The target was a DUF3558 family protein from Rhodococcus, or possibly one domain of it. Its site was a largely hydrophobic face of strands, bordered by aromatic and acidic loop residues.

Target sequence: MPPAKPALAALLCGLTTLSGCAMTTPGTAVHTGPAGDLFISCTIPDDALLAAGLDPATERVGFFGEHFTHAKLCRWDGPWYSISIFAMTDTIEQIISDPSYTGIRDITVADRDAVLFRDVYDPRDAFCLLGYTTRGGTILFSGIESSTVDDGGDICTATTDVARALDHVIPR

Starting minibinder, 72 residues: MKELDFKAKFDEFLDFIDNADNDLDELEKEYKKDEAYFRQVLKDHPELADEFEDIYILFKFEFRHKVEELKQ

Backbone model:
């Protein structure tokens, strides 16, 4: 049991005398609900994955079942890319406010108001991100071009196509 | 193994943001240092790109949550 670190972290949150932290009851599920309310993309059925061009046999729960109170994710391989689907407690506005994101534009995907964006540290244009708000969290599709396959096309087009094909299994 | 390097570095960052003594300036300095490390690892090991991108997204997420906690 690592008692000191959880207690120290709680004590940091216990500095809730800071007005931002103290404005809500610390530790209430209302702010974090990640265990109860976030969409778990690993529950997407195999037939929906296959129809979207993803290989269910490559399913990887994020590296990260530890230390992630604010996000859930799962990842699969496509033919020349991989797709991660995050559900996150942050708003899309909070996510895209990070200065490492660029090329931010609004798009519509299956009647969802979505944001498509890139990472400034992506000189080969190998990454693409597509996000939108749902009752199960902010959903973020993260597409990355496989390093082992010749260029198969535009990664943002592939990411958007996967998001459109999976729309019927993503909560509203 | 590089997976262990990523996890260990991410765990160190989480320990850092849990420290009660750090303020926004200290968080920003640590974030930039850790970001530079992750970018250098990706440059040296491009075969880890998709694992790196997911870790990097979550790293930004945890940092942003801590920043917002300290502001509010």
């Amino acid at each position: 049991m690592p008692p000191a670190k959880p207690a120290l972290a709680a004590l940091l949150c216990g500095l809730t005398t800071l007005s931002g932290c103290a404005m809500t009851t610390p530790g209430t599920a209302v702010h974090t609900g990640p265990a109860g309310d976030l969409f778990i993309s690993c529950t997407i059925p195999d037939d929906a994955l296959l129809a979207a061009g993803l290989d269910p046999a490559t399913e990887r729960v994020g590296f990260f079942g530890e230390h992630f109170t604010h996000a859930k994710l799962c990842r699969w391989d496509g033919p020349w890319y991989s797709i991660s689907i995050f559900a996150m407690t942050d708003t899309i506005e909070q996510i895209i406010s990070d200065p490492s994101y660029t090329g931010i534009r609004d798009i519509t995907v299956a009647d969802r108001d979505a944001v498509l964006f890139r990472d400034v540290y992506d000189p080969r244009d190998a990454f693409c991100l597509l996000g939108y708000t749902t009752r199960g969290g902010t959903i973020l599709f993260s597409g990355i071009e496989s390093s082992t396959v010749d260029d198969g096309g535009d990664i943002c087009t592939a990411t958007t196509d996967v998001a459109r094909a999976l729309d019927h299994v993503i909560p509203r | 193994m590089k997976e262990l390097d990523f996890k260990a570095k991410f765990d160190e960052f989480l320990d850092f943001i849990d420290n009660a003594d750090n303020d926004l300036d200290e968080l920003e300095k640590e974030y930039k240092k850790d970001e530079a490390y992750f970018r250098q690892v990706l440059k040296d090991h491009p075969e880890l790109a998709d694992e790196f991108e997911d870790i990097y997204i979550l790293f930004k997420f945890e940092f942003r949550h801590k920043v917002e906690e300290l502001k509010q």

The binder laid its third helix across this face, with I57 against the target's F86, L129 and L140. All structures and outcomes here came from computation, and no affinity was measured. Each trial made substitutions in the parent sequence, the best binder up to that point.

Trial 1 made E3D and L42A, and predicted affinity was essentially unchanged. Position 3, in the first helix, had no stable contact either way. In the second helix, alanine gave up only a glancing contact with the target's F127.

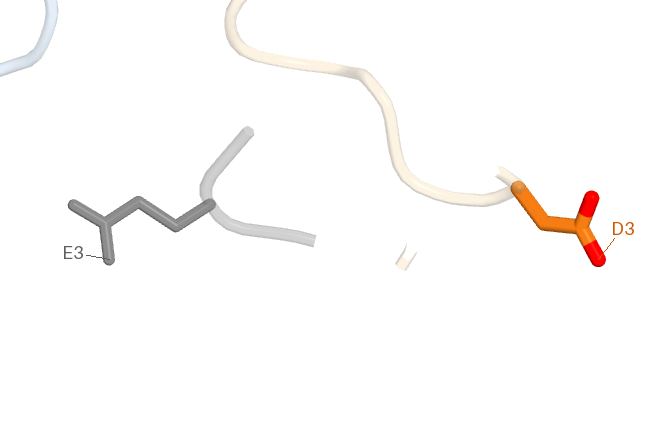
E3D, with no target residue near enough to draw; close-ups show old side chains in gray, new ones in orange and target residues in blue. Dashes in these pictures mark polar contacts in a single prediction; some don't hold up in repeat predictions, and the text doesn't count them.

Trial 2, I17V with D54S, scored level with the parent sequence. Position 17 lay off the interface. D54 had formed a salt bridge to the target's R75, hydrogen-bonded to S84 and rested on L73 and F86, all of which serine merely grazed. The cost of burying a carboxylate may have offset those interactions.

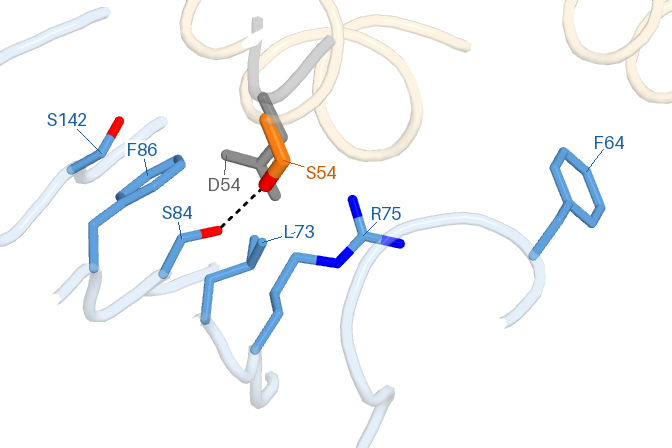
D54S among target residues L73, R75, S84 and F86.

Trial 3 combined E53P, I57K and E69D, with no real change in predicted affinity. Proline removed a negative charge near the target's D119 and stayed against F127. Lysine kept the contacts with the target's F86 and L129, lost L140 and hydrogen-bonded to S142. Position 69 made no contact. The pose shifted, so gains and losses may have cancelled.

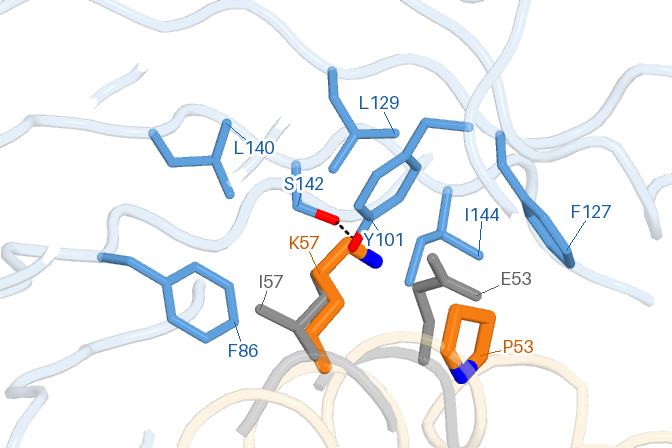
I57K and E53P near target residues F86, F127, L129 and S142.

In trial 4, K66Q and L70M were computed to be neutral. Both sat near the binder's C terminus, with no lasting hold on the target before or after.

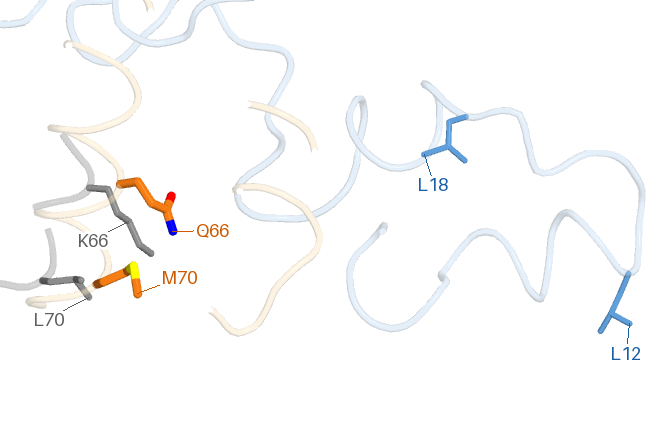
K66Q and L70M with target residues L12 and L18.

Trial 5 introduced Y31N, E51Q and L58M and scored about the same, leaving the starting design as the parent sequence. Asparagine lost a faint contact with the target's D98, and glutamine gave up the salt bridge to R75. Methionine preserved the hydrophobic contacts with the target's F68 and F86 and also reached A71, perhaps compensating.

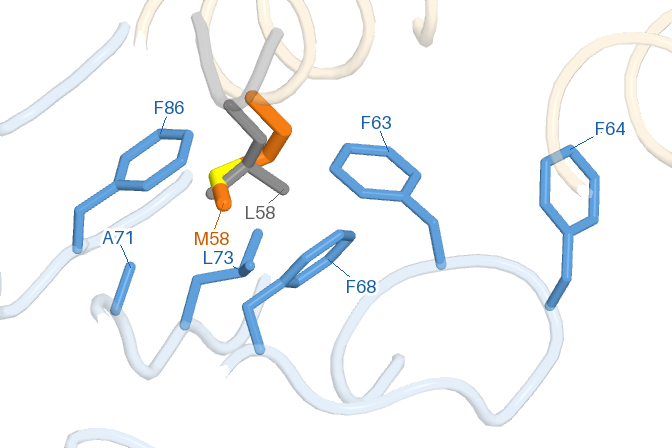
L58M beside target residues F68, A71 and F86.

Trial 6, with D11E, L58K and R64A, gave a poorer predicted binder. No reliable pose emerged, so only the old contacts offered clues. D11 had none, but L58 had lain against the target's F68 and F86, an awkward place for a charge. Alanine could replace neither R64's salt bridge to the target's D90 nor its hydrogen bond to the Q94 backbone. Either loss could have mattered.

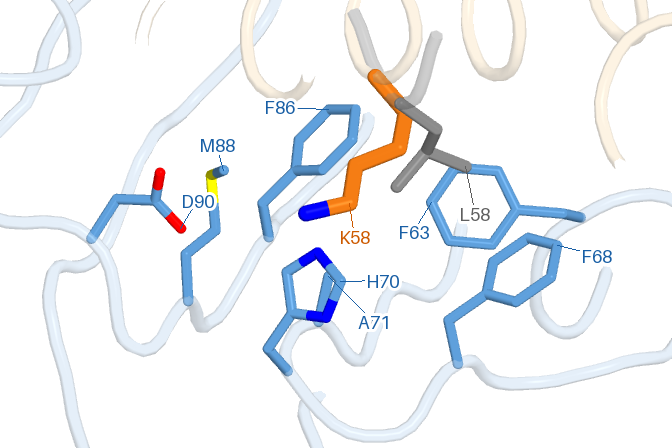
L58K near target residues F68 and F86.

Trial 7 made D18I, D21W and I57V, and predicted affinity fell. Again the binder could not be placed with confidence. Valine may have underfilled the space over the target's F86, L129 and L140, which the longer lysine had partly occupied. Equally, replacing two non-contacting aspartates with hydrophobic residues may have disturbed the binder itself.

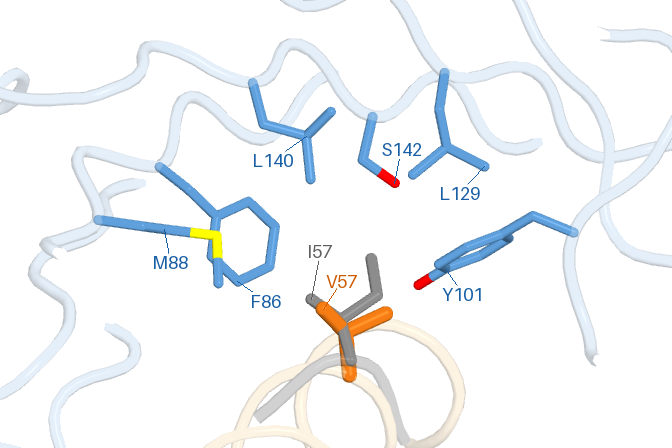
I57V over target residues F86, L129 and L140.

In trial 8, Y56R and E68I raised predicted affinity, and both entered the parent sequence. Y56 had only brushed the target's S100, D119 and Y121, whereas arginine formed a salt bridge with D119, which the binder's K60 relinquished. The binder's I57 also reached the target's M88. Position 68 stayed at the fringe of the target's Q94, making the arginine the likelier contributor, although it was not tested alone.

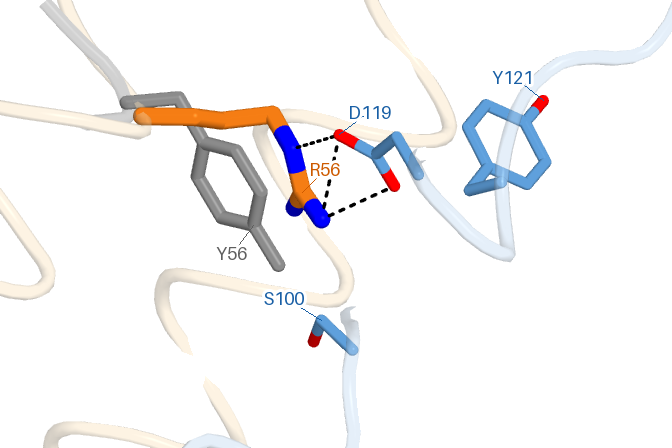
Y56R with target residues S100, D119 and Y121.

Trial 9 paired F6M with R39Q and scored above the parent sequence, so both were kept. Methionine lost the contact with the target's F64, which the binder's E3 picked up. Glutamine stayed against the target's Y121 and added a backbone hydrogen bond, while the binder's D50 gained a salt bridge to the target's R75. With R56 now serving the target's D119, a neutral amide may have suited position 39 better.

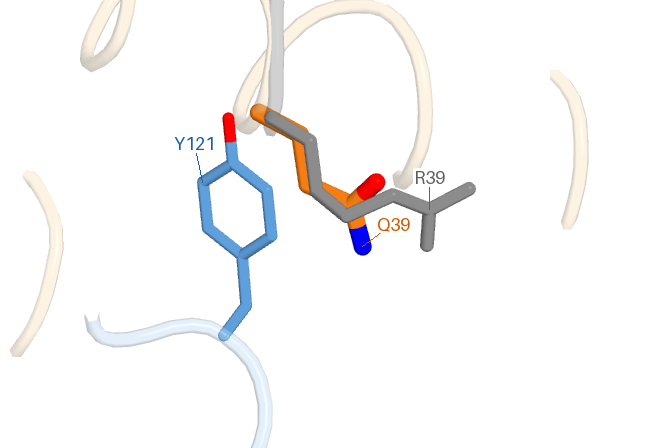
R39Q beside the target's Y121.

Trial 10, E51W with R56I, was computed to be unfavorable. Tryptophan spread over the target's R60, F63, F64 and R75 but sacrificed the salt bridge to R75, while isoleucine lost the one to D119. Since glutamine at 51 had been tolerated in trial 5, the loss of R56 seemed the likelier cause, though tryptophan's bulk could also have hurt.

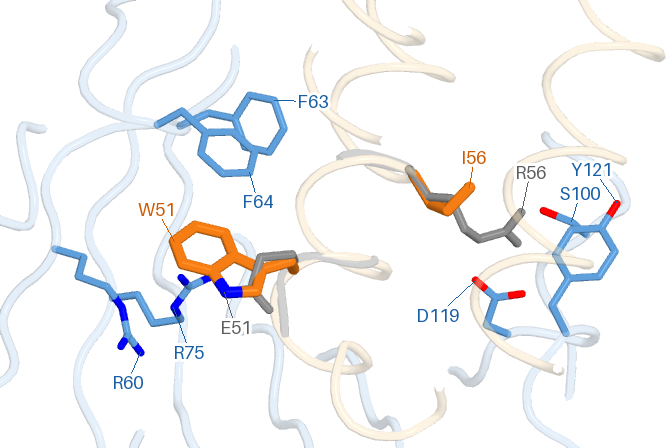
E51W and R56I with target residues F63, F64, R75 and D119.

With E3L, D50A and E53G in trial 11, predicted affinity dropped. Leucine simply took over the contact with the target's F64. Alanine lost D50's salt bridges to the target's R60 and R75 and its hydrogen bond to S82. Glycine withdrew from the target's D119 and F127 and may have loosened the helix. These losses apparently outweighed any relief from repulsion by the target's D77 and D119.

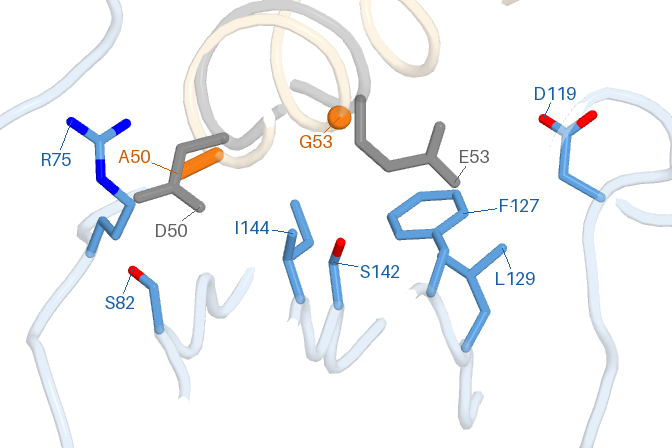
D50A and E53G near target residues R75, S82, D119 and F127.

Trial 12 made E35Q, D50A and K60R and scored below the parent sequence. Glutamine gained a hydrogen bond to the target's S100, but alanine again removed D50's polar interactions. Arginine at 60 exchanged lysine's salt bridge to the target's D98 for one to D119, and lost lysine's hydrogen bond to S100. Either of the latter two substitutions could have been responsible.

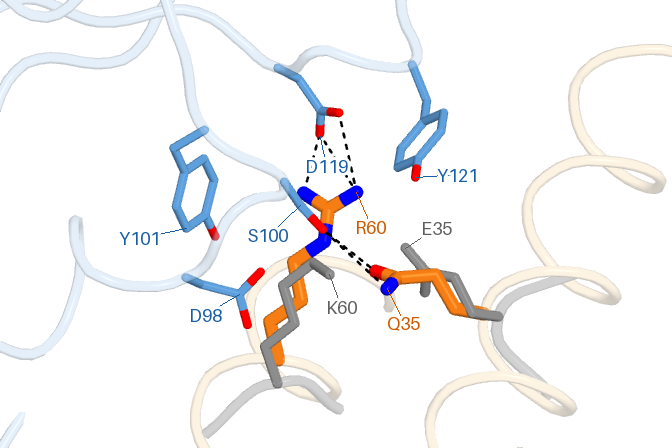
K60R and E35Q near target residues D98, S100 and D119.

Trial 13, K7M with K60I and H65R, produced a better predicted binder, which became the parent sequence. Methionine stayed on the target's F63 and F64, a good match for a nonpolar chain, but lost the salt bridge to E66. Isoleucine dropped lysine's polar interactions and simply rested on the target's S100. R65 turned histidine's hydrogen bond with the target's D90 into a salt bridge, as the binder's R64 let go of that aspartate. The credit could not be divided among the three.

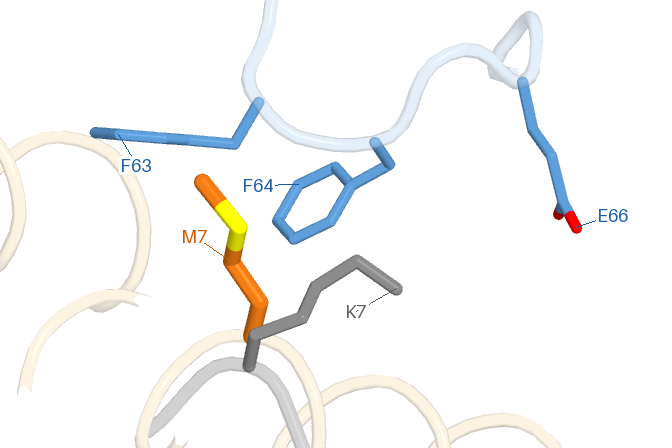
K7M beside target residues F63, F64 and E66.

In trial 14, E35Q and I60R sent predicted affinity sharply down. Glutamine only skimmed the target's S100 and Y121. Arginine lay across the target's D98, S100 and Y101 and formed a salt bridge to D119, gains that did not explain the fall. It may have crowded the binder's R56, which now hydrogen-bonded to the target's Y121 backbone, while the binder's Q39 lost its own bond there.

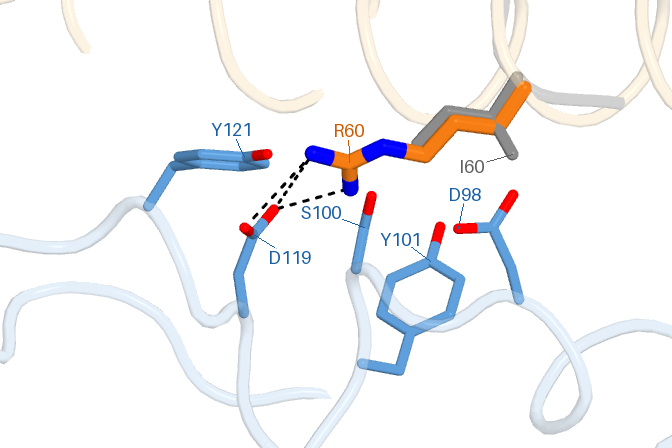
I60R among target residues D98, S100, Y101 and D119.

Trial 15 combined E3L with I60R and scored far below the parent sequence. Position 3 made no stable contact. Arginine repeated its interactions, R56 again reached the target's Y121 backbone, and the binder's F52 came away from the target's Y121 and F127. Two large falls with different accompanying substitutions pointed to I60R, possibly because two arginines competed around the target's D119.

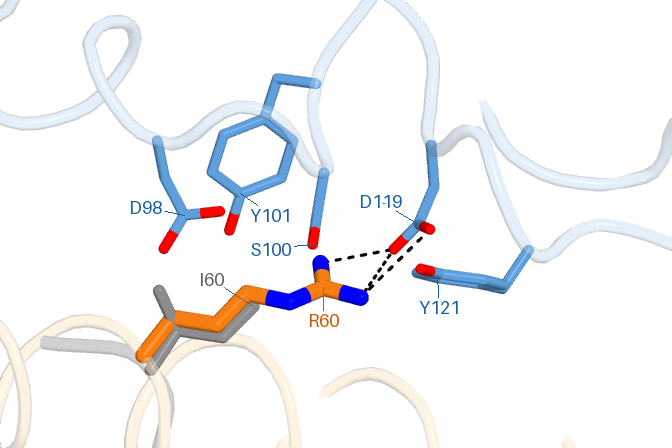
I60R with target residues D98, S100, Y101 and D119.

The best design was that of trial 13, carrying F6M, K7M, R39Q, Y56R, K60I, H65R and E68I. It was a far better predicted binder than the start, with a confidently modelled interface.

Final sequence: MKELDMMAKFDEFLDFIDNADNDLDELEKEYKKDEAYFQQVLKDHPELADEFEDIRILFIFEFRRKVIELKQ

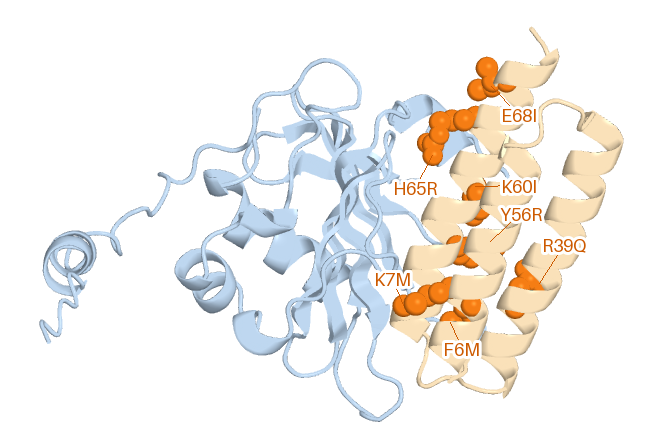
The final complex, with the target pale blue, the binder pale orange and side chains that differ from the start as orange spheres.

The predictions favored a hydrophobic core on the third helix: binder I57 and L58 over the target's F86, and F61 against its M88, I95 and Y101. Binder M7 and F10 covered the target's F63, F64 and F68, while L42 and F52 met its Y121 and F127. Around this core they favored matched polar groups: an acid at 50 for the target's R75, arginines at 56 and 65 for its D119 and D90, and a neutral amide at 39 for its Y121 backbone. Positions 51 and 54 tolerated glutamine and serine, respectively.

The clearest thing to avoid was arginine at 60, where the predictions preferred isoleucine despite its sparser contacts. Alanine at 50 or 64, glycine at 53, tryptophan at 51, isoleucine at 56, valine at 57 and lysine at 58 also appeared only in poorer predicted binders, though always alongside other substitutions.